Engineer: An asparagine stands at the middle of this site, touched by two of the antibody's VH loops. The target is a serine/threonine protein kinase from Nocardia brasiliensis, possibly just one domain, and the binder is an Fv, numbered sequentially along each chain.

Target: MWNIPQAFLGNWRGAAEDGQRVFDLEVTIKPGKNSEELVLVTQTERISGNRCETIDRVITVDETELTPAARPVGGADCAAVEGRSVVRLRTDGSLTYTGPVRTVTLYRA

Starting design: VH: QVQLVQSGAEVKKPGASVKVSCRASGYTITDESTHWVRQAPGQGLEWMGWSNAYSGRTNYTQKFQGRVTLTTDTSINTAYMELSRLRPDDTAVYYCARIKGLFGGEIKFDPWGQGTLVTVSS VL: QSVLTQPPSASGSPGQSVTISCTGTSNNNIDPNYVSWYQHHPGKAPKLMIYEVSKRPSGVPDRFSGSKSGNTASLTVSGLQAEDEADYYCNSFDRNDNVVFGGGTKLTVL

Predicted structure:
Amino acid sequence: MWNIPQAFLGNWRGAAEDGQRVFDLEVTIKPGKNSEELVLVTQTERISGNRCETIDRVITVDETELTPAARPVGGADCAAVEGRSVVRLRTDGSLTYTGPVRTVTLYRA
Amino acid sequence: QVQLVQSGAEVKKPGASVKVSCRASGYTITDESTHWVRQAPGQGLEWMGWSNAYSGRTNYTQKFQGRVTLTTDTSINTAYMELSRLRPDDTAVYYCARIKGLFGGEIKFDPWGQGTLVTVSS
Amino acid sequence: QSVLTQPPSASGSPGQSVTISCTGTSNNNIDPNYVSWYQHHPGKAPKLMIYEVSKRPSGVPDRFSGSKSGNTASLTVSGLQAEDEADYYCNSFDRNDNVVFGGGTKLTVL
């Protein structure tokens, strides 16, 4: 039995550079019984406003690490971001989101 | 399969406006931004700006701000570039192009439209 | 002016190799991951030859290759053929996510 620890729950924001582009991430981690829809991720390319939206299934979770698997549900071609990521709780209360393409530090919004 | 088809050549007088259409097939224009690039005779490719039909945002280079308007009509999967107060040095071939791969890390312009010659003569 | 500098011309004989450079400025370095090269024959749309520095799209011969060292990207065309005579443009992005093209290089096959 697992529940998502309180330290992961809430709304999170971060940004990542990829070359000279900046992508803004918004991550919502919800409490609940169904692991299929607890993590919502939106990536937005900062200048164009193009976005990639995923609903992530929680595969595993422990006190410091959450493993979601991204499933694209909207926006531009998200095929390359589909797959597993690792969300690691940092000592300062921020998260490290390591996806298939990008690593982002997330802070509470 | 994936293509952009542009409207035909235009001849305009100085001071007029021109509106070039760019119809997408094989994908939906809300999926990716549409960019506009021109080439004047004897010159290289010059990026003008982009429109994003999903976000409604546009961006123009400073050179074209105030004269260029980029719009989209999603019901017919078409992007438009309108250039006003035309001058003879606006004579060029105007291309639309899709930028693809933003989230996948394989960013490229593919496809390009066939080009639209706009001639501005007094 | 273009913020990416290419030589205005290059030439070679059939069967030789030619390398075309593309250099960013001190204020606008070439994107480390996203450099593309376009071949342009007059009257046709530009054709993608190289993307992501060194990758070739399907249908582009392997005699076209791309590389980057520091702030300079290079397109190499080996085994020159008459149909390679065209204008070649590098493309990248600047710090503000604007699209940048090089000034273009006219490649002549002698």

Analyst: That asparagine is target N50. Every structure and outcome here is computed, with no assay behind it. Each step is compared with the parent sequence, the best design so far.

Engineer: VH E32, in CDR-H1, only grazes target N50, A76 and D77. Does VH E32→Y favour or disfavour binding?

Analyst: It favours predicted binding and joins the parent sequence. The tyrosine packs against target A76 and D77, probably helped by its broad ring and by the removal of a negative charge near that aspartate.

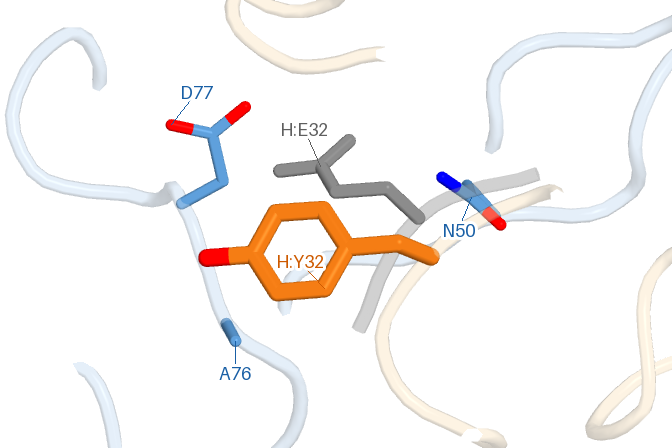
VH E32→Y beside target N50, A76 and D77, with the old side chain gray, the new one orange and target residues blue. Each close-up shows one of several predicted models, with close polar atoms joined by dashes; the text goes by what most predictions agree on, which may be fewer bonds.

Engineer: VH I107, in CDR-H3, now just brushes target R21. VL D97, in CDR-L3, rests on target R21 and I47, near E45. What happens to affinity with VH I107→L plus VL D97→H?

Analyst: Predicted affinity rises, and both are carried forward. The leucine packs on target R21 and I47. The histidine hydrogen-bonds to the target Q20 backbone and lies against V22, R46 and I47. Relieving repulsion with target E45 may help, but neither mutation can take the credit alone.

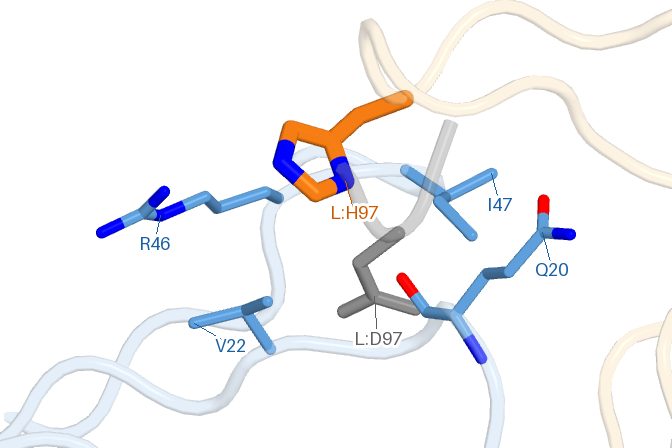
VL D97→H with target Q20, V22, R46 and I47, the old binder laid onto the new pose.

Engineer: VL H97 has that bond to target Q20 and packs on V22, R46 and I47. What happens to binding in the VL H97→N variant?

Analyst: It likely goes down sharply, so histidine stays. Asparagine keeps target R46 and I47 but loses Q20 and V22, suggesting that the ring is needed to span this patch.

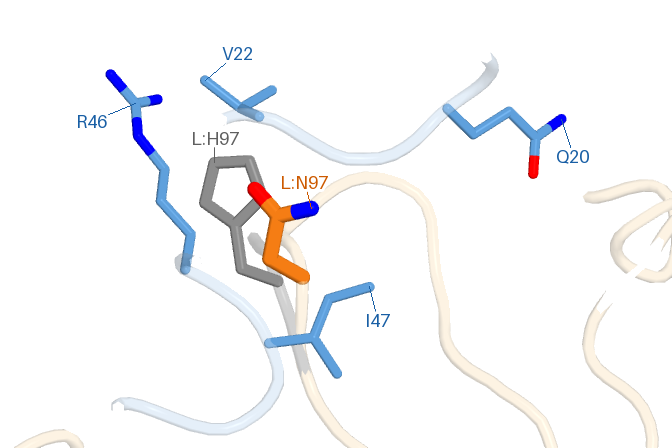
VL H97→N with target Q20, V22, R46 and I47.

Engineer: VH F103, in CDR-H3, contacts target Q43, C52, D77, A80, V81 and V101. Give me a call on VH F103→L: keep, cut, or indifferent?

Analyst: Cut; predicted binding worsens greatly. Leucine settles against target F23, E45, R51 and C52 instead. The smaller side chain may cover the largely hydrophobic patch less fully.

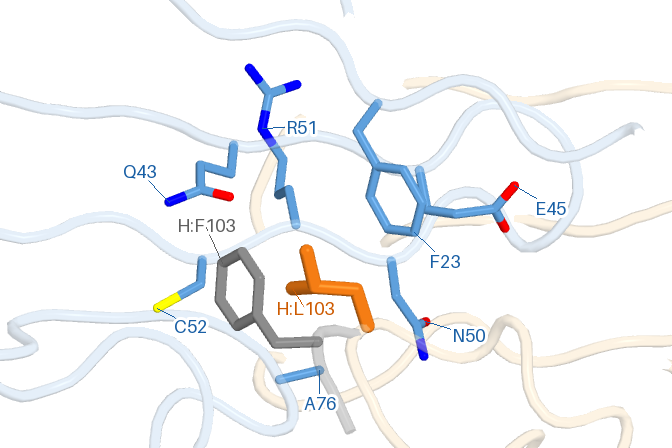
VH F103→L with target F23, Q43, E45, N50, R51, C52 and A76, the old binder laid onto the new pose.

Engineer: VH Y54, in CDR-H2, hydrogen-bonds to target E53 and packs on E53, G74 and G75. Comment on VH Y54→D.

Analyst: It disfavours predicted binding and is dropped. Aspartate forms a salt bridge with target R51 but sits close to E53. Repulsion and lost packing plausibly outweigh the new bridge.

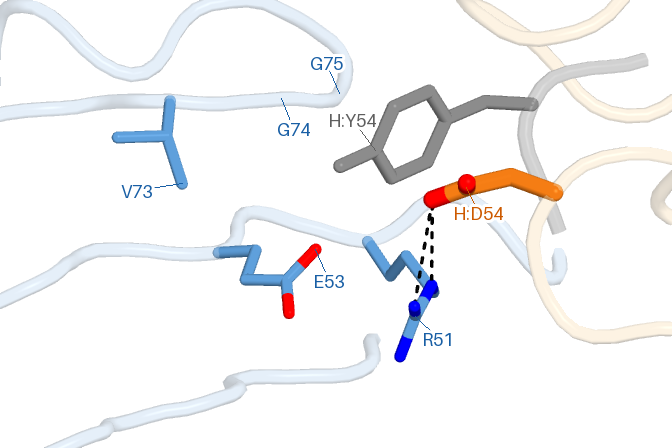
VH Y54→D with target R51, E53, V73, G74 and G75.

Engineer: VH Y32 now packs on target N50 and A76 and hydrogen-bonds to D77. VL D31, in CDR-L1, touches target Q20 and bonds to its backbone. What does affinity do with VH Y32→W plus VL D31→G?

Analyst: Predicted affinity holds about steady, and the parent sequence stands. Tryptophan covers the same target residues without the hydrogen bond, while glycine hardly reaches Q20. Both bonds may be dispensable, although a gain could be masking a loss.

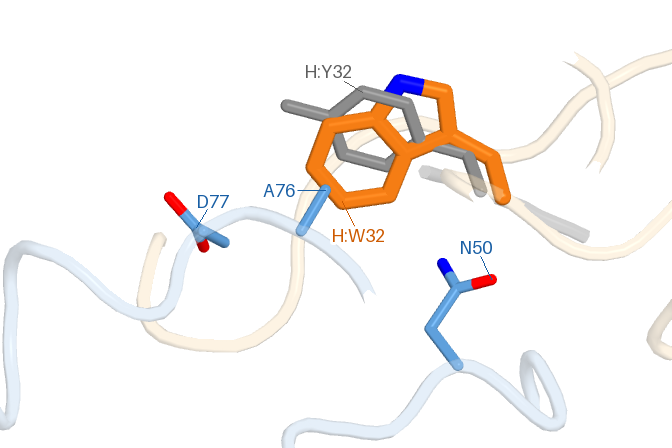
VH Y32→W with target N50, A76 and D77.

Engineer: VH L107 lies against target R21 and I47. What happens to binding with VH L107→P?

Analyst: It likely falls a long way, so leucine remains. Proline keeps target R21 but loses I47, and the backbone bond from VH G101 to target N50 disappears. Its rigid ring may distort CDR-H3.

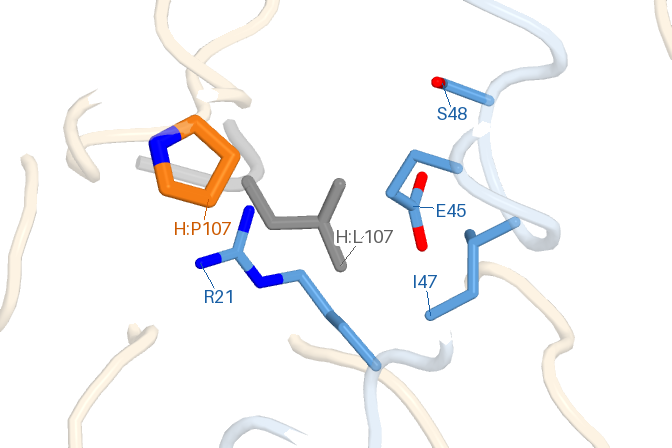
VH L107→P with target R21, E45, I47 and S48.

Engineer: VH I99, in CDR-H3, packs on target S48, and its backbone bonds to N50. Your call on VH I99→H?

Analyst: Cut; predicted binding is far worse. The complex cannot be modelled with confidence, so there are no new contacts to trust. Perhaps a polar ring fits poorly where the branched hydrophobic side chain sat.

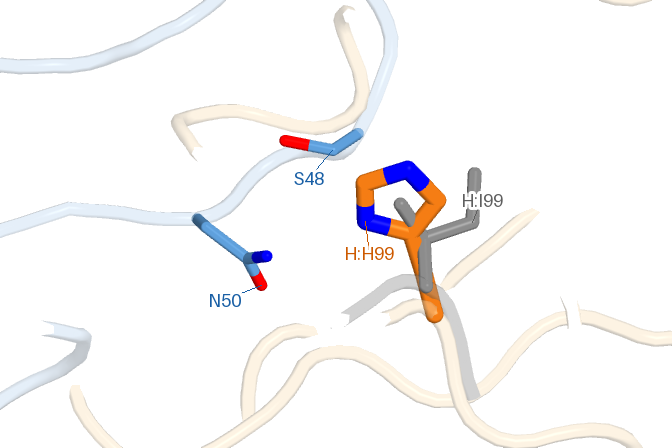
VH I99→H with target S48 and N50, the variant laid onto the earlier design's pose.

Engineer: VH L102, in CDR-H3, makes backbone bonds to target R21 and D77 and packs on F23, E45, N50, R51, C52, A76 and D77. Does VH L102→R favour or disfavour binding?

Analyst: It does neither in the prediction, and the parent sequence is unchanged. Arginine only skims target D77 and A80. Contacts appear elsewhere, including VH T30 with target R51, but they do not clearly explain why so much lost packing costs so little.

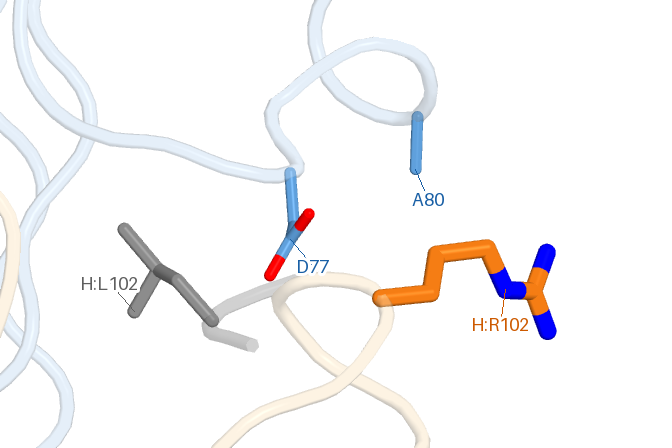
VH L102→R with target D77 and A80, the old binder laid onto the new pose.

Engineer: VH Y32 meets target N50, A76 and D77, and VL H97 meets target Q20, V22, R46 and I47. What happens to affinity with VH Y32→N plus VL H97→G?

Analyst: Predicted affinity falls steeply, and neither is kept. Only faint contacts remain, the asparagine with target N50 and the glycine with I47. Losing both rings probably leaves gaps, though their shares of the loss cannot be separated.

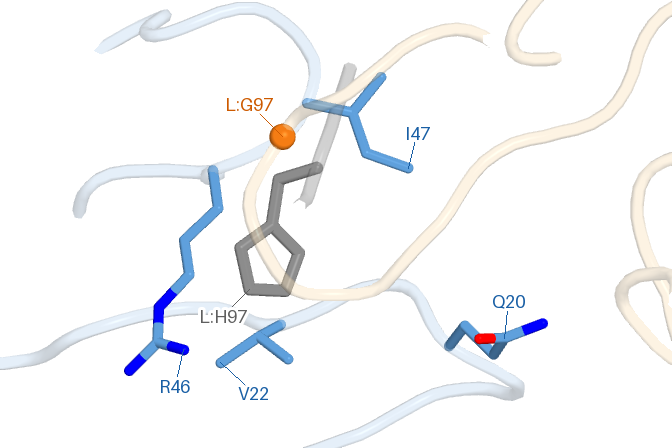
VL H97→G with target Q20, V22, R46 and I47.

Engineer: VH F103 sits on its patch around target A80, V81 and V101, while nearby VH G105 grazes target R21. What happens to binding with VH F103→L plus VH G105→S?

Analyst: It likely goes down, so both are discarded. Leucine holds just target V81 and V101, and serine finds no lasting contact. Thinner packing is a plausible cause, but the serine's part is unclear.

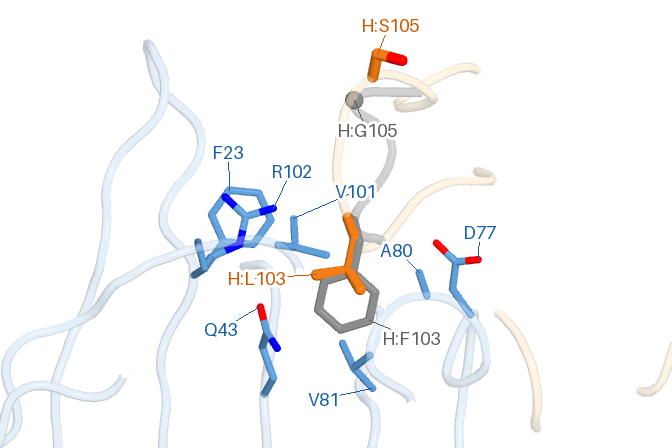
VH F103→L and VH G105→S with target F23, Q43, D77, A80, V81, V101 and R102.

Engineer: Back to VH Y54, bonded to target E53 and lying over G74 and G75. Keep, cut, or indifferent on VH Y54→L?

Analyst: Keep; predicted binding improves, and leucine enters the parent sequence. It packs on target R51, E53 and G74, while VH F103 gains a backbone bond to target D77. Taken with the aspartate result, this suggests that uncharged packing matters more here than a polar bond.

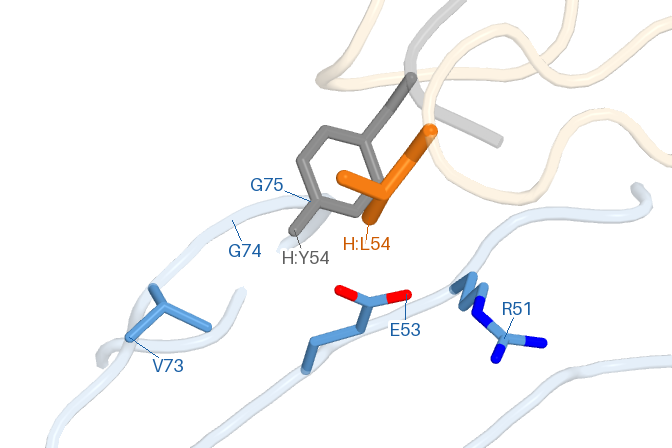
VH Y54→L with target R51, E53, V73, G74 and G75.

Engineer: VH S33, in CDR-H1, hydrogen-bonds to the backbone of target S48 and G49, packs on G49, and bonds to N50 through its own backbone. Comment on VH S33→L.

Analyst: It strongly disfavours predicted binding, so serine stays. No reliable bound structure emerges. Leucine has no hydroxyl for those bonds and is probably too bulky so near the target backbone.

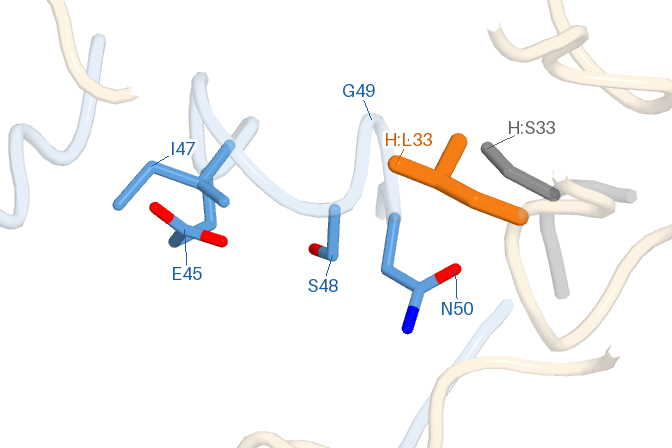
VH S33→L with target E45, I47, S48, G49 and N50, the variant laid onto the earlier design's pose.

Engineer: VL D31 still touches target Q20 and bonds to its backbone. What happens to affinity with VL D31→N?

Analyst: Predicted affinity is about level, and the mutation is not adopted. Asparagine packs on target Q20 without the bond, and VL H97 loses its bond there too. Neither those bonds nor the charge seems essential.

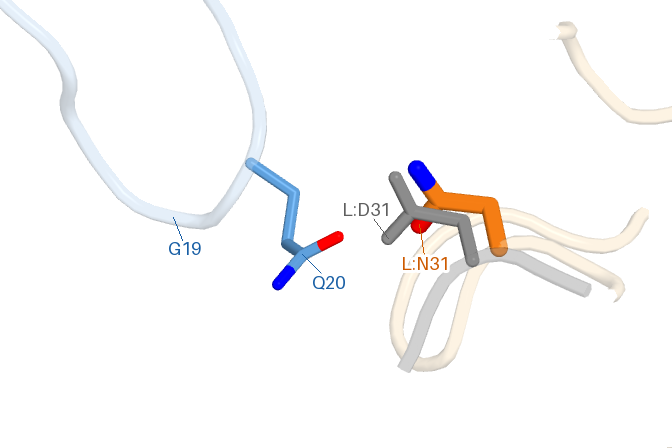
VL D31→N with target G19 and Q20.

Engineer: VH F103 now packs on target Q43, D77, A80, V81 and V101, with a backbone bond to D77. VL F93, in CDR-L3, touches target I47. What happens to binding with VH F103→L plus VL F93→H?

Analyst: It likely stays put, and so does the parent sequence. Leucine keeps target A80 and V81, while histidine contacts Q20 and I47. The histidine, or the leucine now at VH 54, may offset the smaller side chain, but neither explanation is isolated.

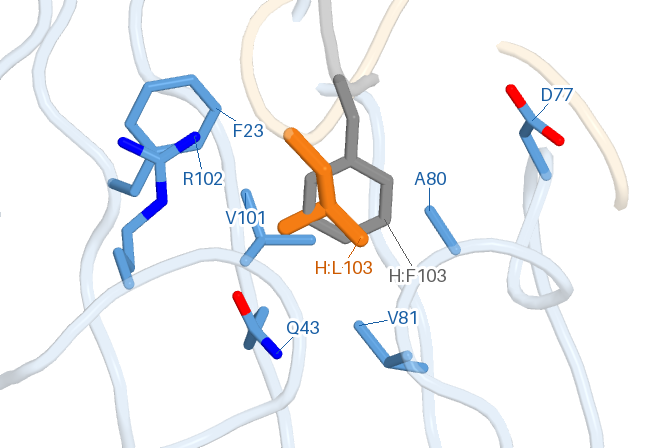
VH F103→L with target F23, Q43, D77, A80, V81, V101 and R102.

Engineer: Which design comes out best overall?

Analyst: The one carrying VH E32→Y, VH Y54→L, VH I107→L and VL D97→H. Its modelled interface is confident, and its predicted binding is far better than the starting design's.

Final design: VH: QVQLVQSGAEVKKPGASVKVSCRASGYTITDYSTHWVRQAPGQGLEWMGWSNALSGRTNYTQKFQGRVTLTTDTSINTAYMELSRLRPDDTAVYYCARIKGLFGGELKFDPWGQGTLVTVSS VL: QSVLTQPPSASGSPGQSVTISCTGTSNNNIDPNYVSWYQHHPGKAPKLMIYEVSKRPSGVPDRFSGSKSGNTASLTVSGLQAEDEADYYCNSFDRNHNVVFGGGTKLTVL

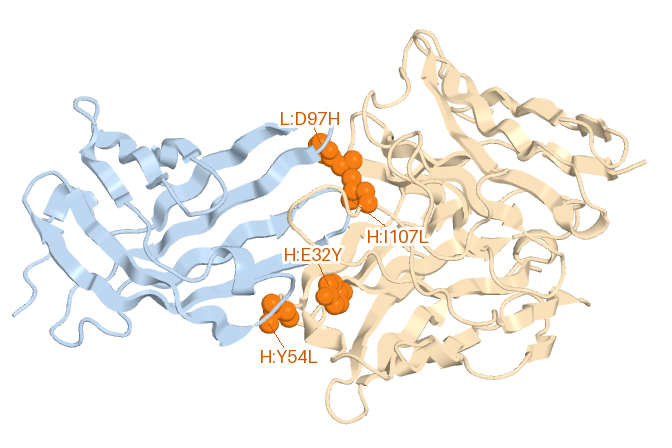
The whole final complex, target pale blue and binder pale orange, with side chains that differ from the start as orange spheres.

Engineer: So what does this target want from a binder?

Analyst: The predictions favour a close fit along target I47 to N50, with a small hydrogen-bonding serine at VH 33, isoleucine at VH 99 and leucine at VH 107. Around that core they favour an aromatic ring at VH 32 against target A76, an uncharged aliphatic side chain at VH 54 over target R51 and E53, and histidine at VL 97 against target V22, R46 and I47. Phenylalanine is the safer choice at VH 103, though leucine is tolerated in one combination. VL 31 and VH 102 appear more forgiving.

The predictions argue against bulk at VH 33, histidine at VH 99, proline at VH 107, a smaller side chain at VL 97, and acidic residues near target D77 or E53.